Side-chain swaps in an antibody Fv against the S1 motif domain of Rickettsia typhi bS1

An exposed phenylalanine on a beta strand marked the binding site on the target, the S1 motif domain of small ribosomal subunit protein bS1 from Rickettsia typhi. Nothing was measured experimentally; all structures and binding effects were computed.

Target sequence: GEFVDGTIFGRVKGGFTVDLSGVVAFLPGSQVDVRPIKDPTSIMNIKQPFKILSMDKKLGNIVVSRR

Starting Fv: VH: EVQLVESGGGLVQPGGSLRLSCAASGFTFTVYYMNWVRQAPGKGLEWVGEIRTKPNSYTTHYAESVKGRFTISRDDSKNSLYLQMNSLKTEDTAVYYCARRDYVFVRGYLRLGPFDPWGQGTTVTVSS VL: DIVMTQTPLSLSVTPGQPASISCKSSQSLLDSYGFTSLNWVLQKPGQSPQRLIYEVSNRFSGVPDRFSGSGSGTDFTLKISRVEAEDVGVYYCMQDRKGTTFGQGTKLEIK

Predicted complex (target, then binder):
Amino acid sequence: GEFVDGTIFGRVKGGFTVDLSGVVAFLPGSQVDVRPIKDPTSIMNIKQPFKILSMDKKLGNIVVSRR
Amino acid sequence: EVQLVESGGGLVQPGGSLRLSCAASGFTFTVYYMNWVRQAPGKGLEWVGEIRTKPNSYTTHYAESVKGRFTISRDDSKNSLYLQMNSLKTEDTAVYYCARRDYVFVRGYLRLGPFDPWGQGTTVTVSS
Amino acid sequence: DIVMTQTPLSLSVTPGQPASISCKSSQSLLDSYGFTSLNWVLQKPGQSPQRLIYEVSNRFSGVPDRFSGSGSGTDFTLKISRVEAEDVGVYYCMQDRKGTTFGQGTKLEIK
């Protein structure tokens, strides 16, 4: 539930990839904003806060939210 | 535009050395694992090795055919990947591709995928 | 090392007809987390390789839906439902479970 700074650096099917100071996390499309984003480039490559939703220590997967 | 451009290929004698470079642009280089893949004339693709990212201590892995002779390095400040090739053999003759390890999403997880993009390749010829 | 074996190595197809390429691995590509790291790559004449399919059956953006992948464990198949002239090239299967290894390639030509 904590906020951490990150930068959206790419798109994948289902959402975005986020750089958390070198560690890569997934941002689901549903977690970008409460409303659909018209231009995804407007939120890319910008340092911004993300809320950590889950961390899978075994697989090393981190899921974040921008909402 | 996401782009990888290799350079440094050429003609070299057996036992010689050569250093290849790969210049990356249009993406956040520091978060991607980078790879070298080669293709001998008229043959298929052969993975050469990888270098991982800073949080993974820049760990490298190599194909058995090049282990001990080739060294992969990267310079994140220059968005550049390198392949140092020593003790070259005629069977090292190939087009050498720089390739970025892709990220894909599979059933709720962000995973490493195949390579995208690939560079245009640089030709190494090892011949007497 | 995991050996990847493709059949056939060469395939000549009339436009509009289907094509099928088999890829077999020497070990199961299914890991303990339920993922199968089997991908397909295409190299068109005179070009660098390009991604096609990831995790057995998932097409990348821009890949026509006439391409489909299937299989599990050690046996995998790439199918093209109706071959077009732009599909010519060499198709490689590629595993990423233990290191990275490619199949020998299957050259697709138009008859």

H: and L: mark the binder's heavy and light chains, target residues carry no prefix, and numbering is sequential along each chain. Initially, H:Val31, H:Tyr32 and H:Tyr103 surrounded that phenylalanine, Phe9. H:Phe105 and H:Leu110 covered Val12 and Phe26, while H:Tyr109 and L:Tyr33 met Leu59. Each round made one swap in the template, the best design so far.

Round 1 flagged H:P55G for a predicted loss of affinity. H:Pro55, in CDR-H2, had rested against Gly22 in a target loop, and the glycine variant could not be placed reliably. Removing the ring may have cost both contact surface and loop rigidity.

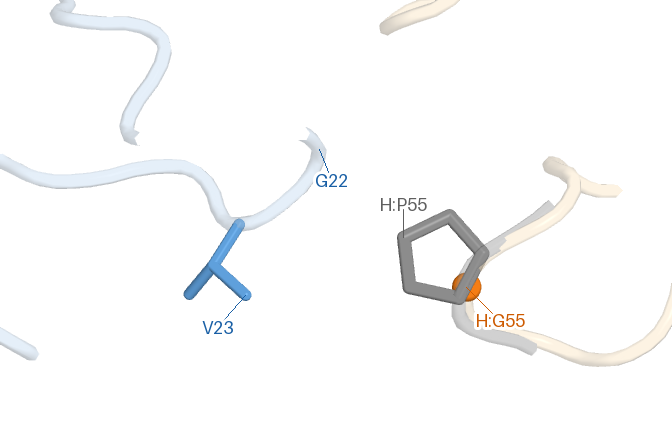
H:P55G near Gly22 and Val23, with the old side chain gray, the new one orange and target residues blue. Dashes in these pictures mark polar contacts in a single prediction; the discussion ignores those that don't recur across predictions.

Once H:Y103H was introduced in round 2, the modelled interaction weakened sharply. H:Tyr103 of CDR-H3 had bridged Phe9 and Val24, whereas histidine gave no dependable binding geometry. Its smaller, more polar ring probably suited this hydrophobic surface poorly.

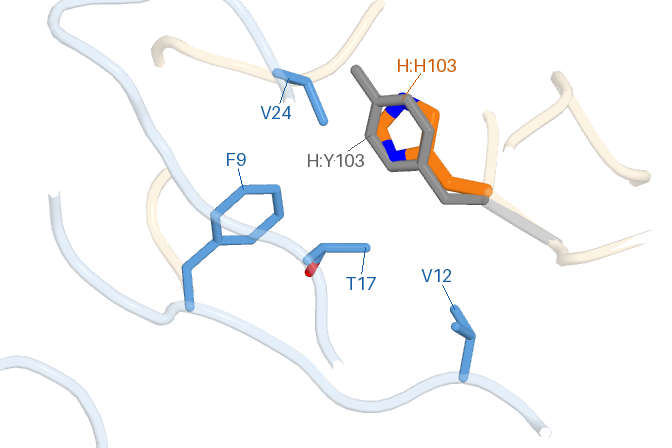
H:Y103H laid onto the earlier design's pose, with Phe9, Val12, Thr17 and Val24.

The verdict on H:Y103L in round 3 was much poorer predicted binding. The tyrosine's contacts with Phe9 and Val24 again gave way to an uncertain pose. Leucine is nonpolar but shorter and not flat, so hydrophobicity alone appeared insufficient.

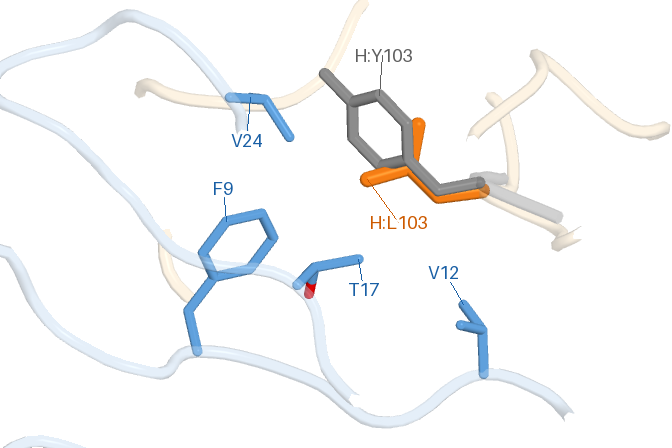
H:Y103L laid onto the earlier design's pose, with Phe9, Val12, Thr17 and Val24.

With H:V104T in round 4, affinity was expected to fall steeply. H:Val104 of CDR-H3 had only grazed Val12, yet the similarly sized, more polar threonine left the complex poorly defined. So slight a contact did not explain the loss.

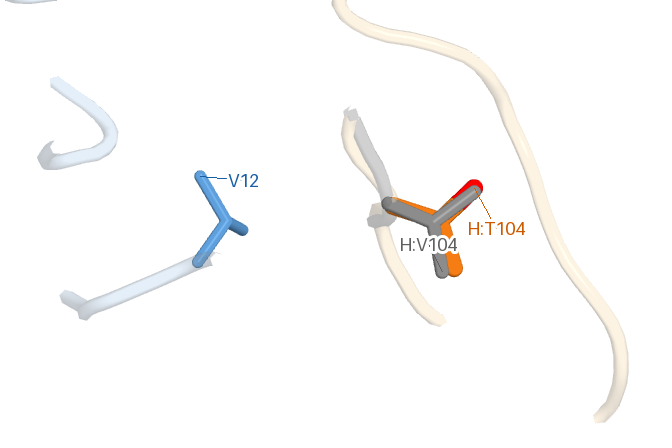
H:V104T beside Val12.

Round 5 flagged L:Y54Q as making little difference to predicted affinity. This framework tyrosine had brushed Lys13, and glutamine made no lasting target contact. The ring apparently contributed little, and the template kept it.

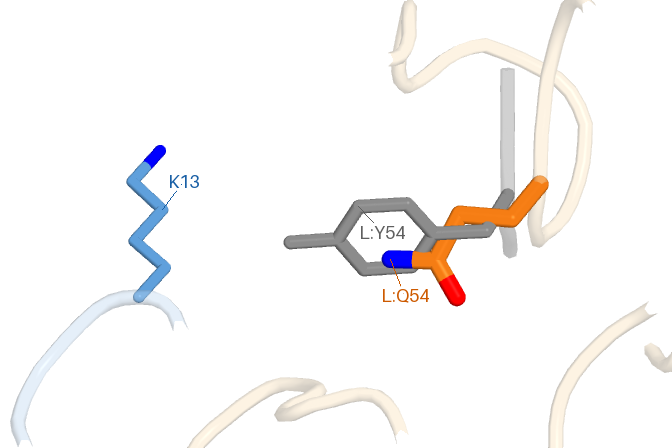
L:Y54Q beside Lys13.

Once H:V31I was made in round 6, the computed interaction became far weaker. H:Val31 of CDR-H1 had lain against Phe9 and Asp19, but the isoleucine variant had no trustworthy pose. An extra carbon on a stiff, beta-branched side chain may have been hard to accommodate.

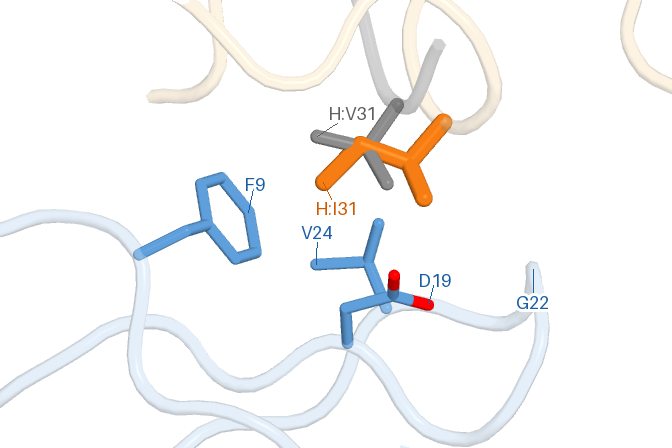
H:V31I with Phe9, Asp19, Gly22 and Val24.

The result for L:R59I in round 7 was essentially unaffected binding in the model. Neither arginine nor isoleucine at this CDR-L2 position touched the target consistently, which probably made the charge dispensable. The starting design remained the template.

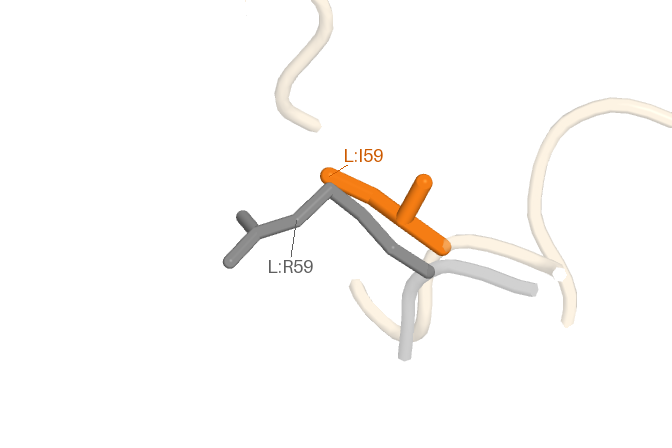
L:R59I, with no target residue close enough to be drawn.

With H:V31M in round 8, affinity was predicted to increase. Methionine kept the valine's contacts with Phe9 and Asp19 and also reached Gly22 and Val24. Its long, unbranched chain could presumably bend along the surface where isoleucine could not. This variant became the template.

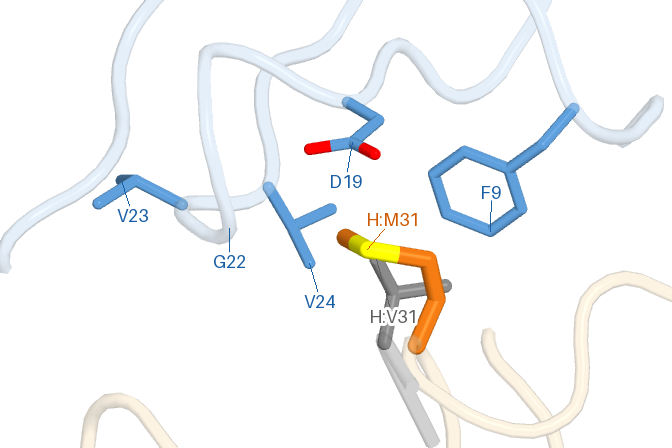
H:V31M with Phe9, Asp19, Gly22, Val23 and Val24.

Round 9 flagged H:Y32E for a large predicted loss of affinity. H:Tyr32 of CDR-H1 had leaned on Phe9, and with glutamate the Fv could not be positioned with confidence. Trading an aromatic ring for a carboxylate probably removed packing and brought a charge to a nonpolar patch.

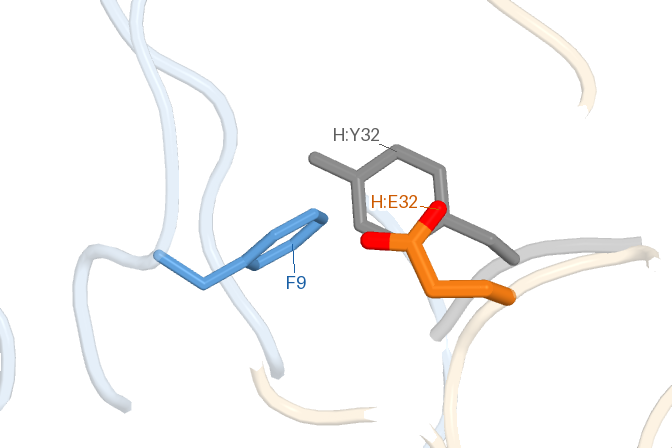
H:Y32E laid onto the earlier design's pose, with Phe9.

Once H:Y109R was introduced in round 10, the modelled interaction persisted at about the same strength. In the template, H:Tyr109 of CDR-H3 hydrogen-bonded to Asp56 and lay against Leu59 and Asn61. Arginine retained that packing but not the bond, and L:Tyr33 lost its contact with Lys58. Neither lost contact seemed essential, and the swap was not kept.

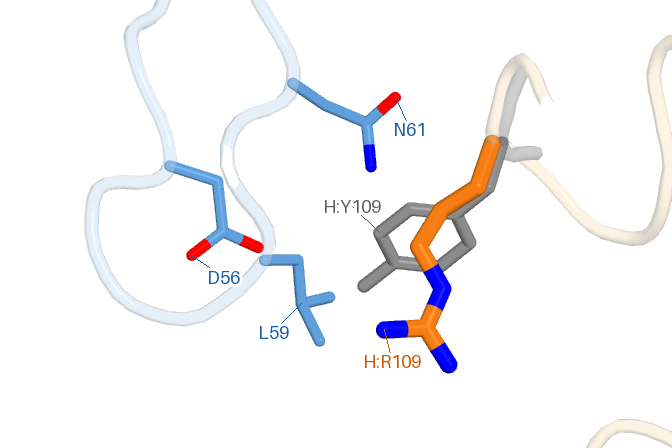
H:Y109R with Asp56, Leu59 and Asn61.

The verdict on H:Y103L in round 11, now alongside H:Met31, was far poorer predicted binding. Tyrosine had touched Phe9, Thr17 and Val24; leucine reached only Phe9, and the Fv shifted on the target. Together with the histidine result, this suggested that the full tyrosine side chain held the pose by spanning several strands.

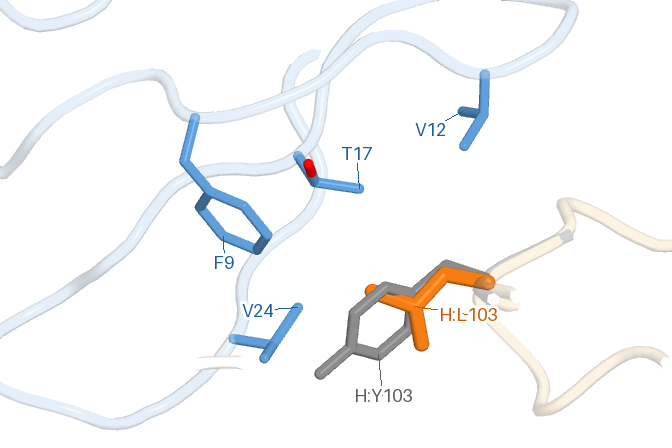
H:Y103L with Phe9, Val12, Thr17 and Val24.

With H:P55G in round 12, affinity was expected to stay about level. Glycine kept only a trace of the proline's contact with Gly22, while H:Thr28 gained one with Phe9. The contrast with round 1 suggested that H:Met31 had made the interface more tolerant. The template was unchanged.

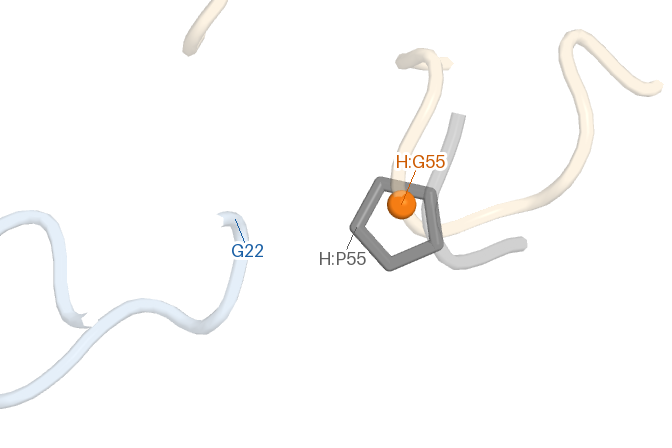
H:P55G beside Gly22.

Round 13 flagged H:P55I for a predicted gain in affinity. Isoleucine extended the proline's contact from Gly22 to Val23, and H:Thr28 again met Phe9. Because the latter contact had also appeared with glycine without a net benefit, the larger nonpolar side chain was the likelier cause. H:V31M/H:P55I became the template.

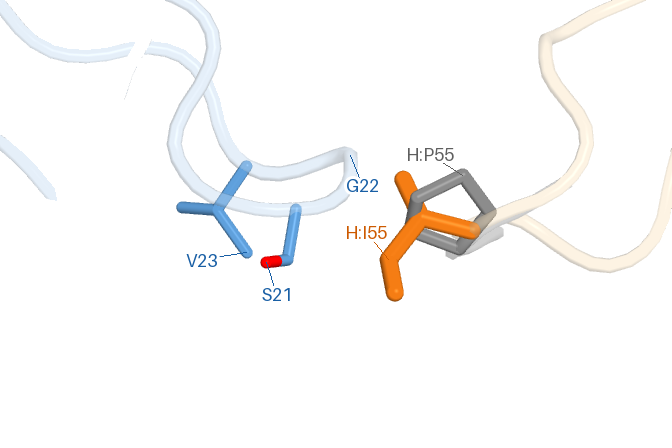
H:P55I with Ser21, Gly22 and Val23.

Once L:R59M was made in round 14, the computed interaction held roughly steady. Arginine had skimmed Lys13 in this template, and methionine made no consistent contact. L:Tyr33 gained a hydrogen bond to the Lys58 backbone without evident benefit, and the swap was set aside.

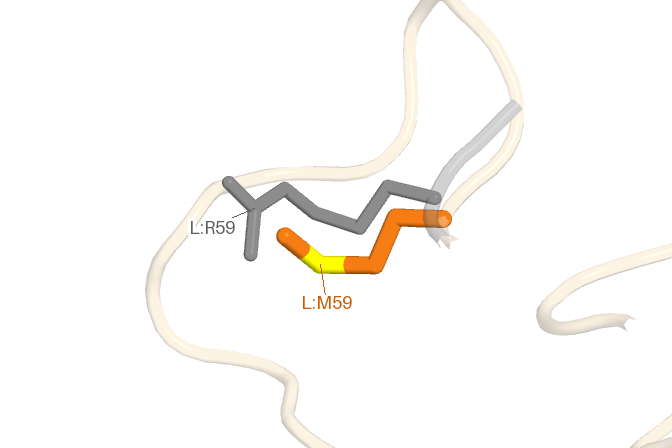
L:R59M, with no target residue close enough to be drawn.

The result for L:Y54E in round 15 was little change in predicted binding. The tyrosine's faint contact with Lys13 disappeared, and glutamate formed no stable salt bridge in its place. As with glutamine, the position seemed too peripheral to matter, and the template stood.

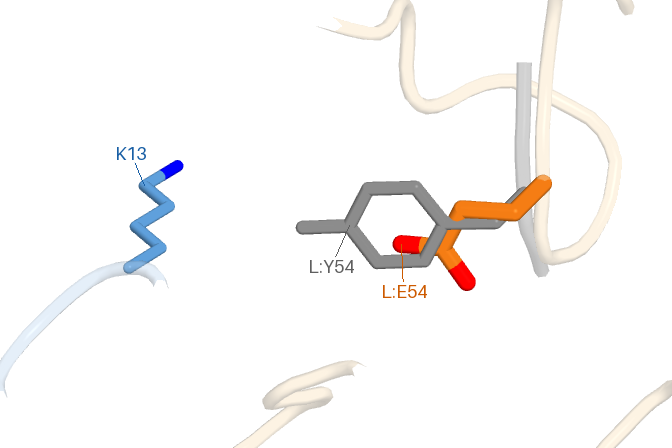
L:Y54E beside Lys13.

With H:T28W in round 16, affinity was predicted to decrease. Threonine at this CDR-H1 position had touched Phe9, and tryptophan reached Thr7 as well, but H:Met31 lost Val24 and H:Tyr109 lost its bond to Asp56. The bulky indole may have disturbed the fit, although the contacts alone did not establish why. The swap was dropped.

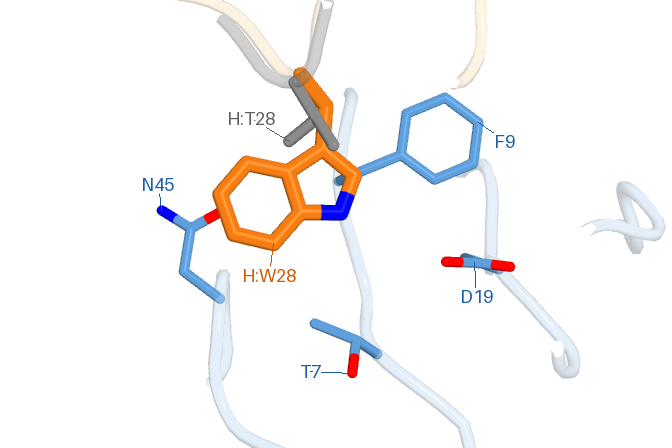
H:T28W with Thr7, Phe9, Asp19 and Asn45.

Round 17 flagged H:F105Q for a predicted affinity gain. H:Phe105 of CDR-H3 had rested on Phe26; glutamine preserved that contact and added a hydrogen bond to the Lys13 backbone. The new bond plausibly outweighed the contacts lost between H:Met31 and Val24, H:Ile55 and Val23, and H:Tyr109 and Asp56. The swap was carried forward.

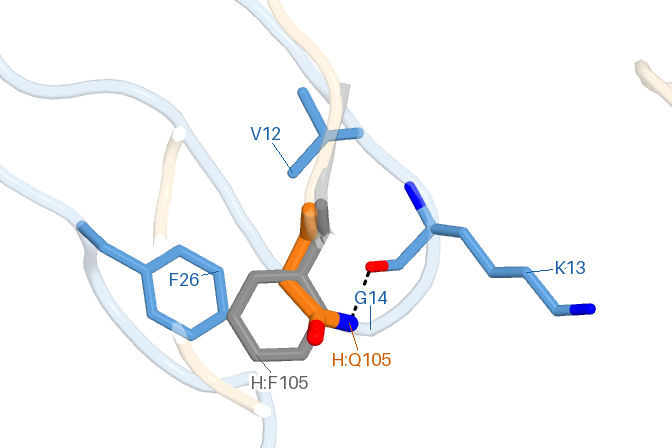
H:F105Q with Val12, Lys13, Gly14 and Phe26.

The best design overall was H:V31M/H:P55I/H:F105Q. It was predicted to bind far better than the starting Fv, and its interface was modelled with confidence.

Final Fv: VH: EVQLVESGGGLVQPGGSLRLSCAASGFTFTMYYMNWVRQAPGKGLEWVGEIRTKINSYTTHYAESVKGRFTISRDDSKNSLYLQMNSLKTEDTAVYYCARRDYVQVRGYLRLGPFDPWGQGTTVTVSS VL: DIVMTQTPLSLSVTPGQPASISCKSSQSLLDSYGFTSLNWVLQKPGQSPQRLIYEVSNRFSGVPDRFSGSGSGTDFTLKISRVEAEDVGVYYCMQDRKGTTFGQGTKLEIK

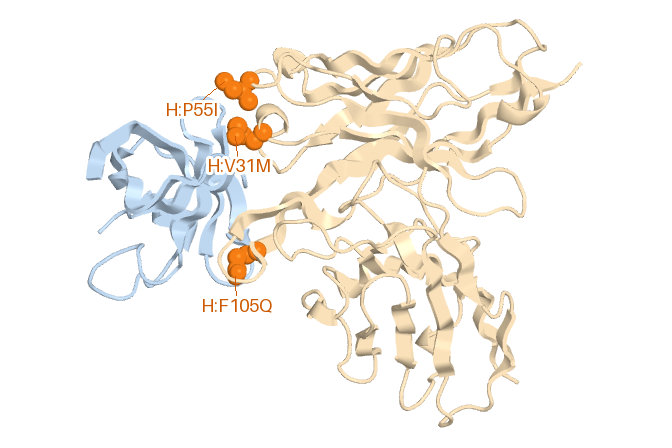
The whole final complex, with the target pale blue, the binder pale orange and side chains that differ from the start as orange spheres.

The predictions favored a binder that enclosed Phe9 with aromatic and flexible nonpolar side chains: tyrosines at H:32 and H:103 and methionine at H:31, with a small threonine at H:28. They also favored a nonpolar isoleucine at H:55 against Gly22, and a glutamine at H:105 that could both lie on Phe26 and bond to the Lys13 backbone. H:Leu110, which was never varied, covered Val12, Thr17 and Phe26 and made a backbone hydrogen bond to Asn61, while H:Tyr109, L:Tyr33 and L:Phe35 gathered around Leu59.

The predictions disfavored histidine or leucine at H:103, glutamate at H:32, isoleucine at H:31, threonine at H:104 and tryptophan at H:28. Glycine at H:55 was neutral at best, and arginine at H:109 and the swaps at L:54 and L:59 offered no computed advantage.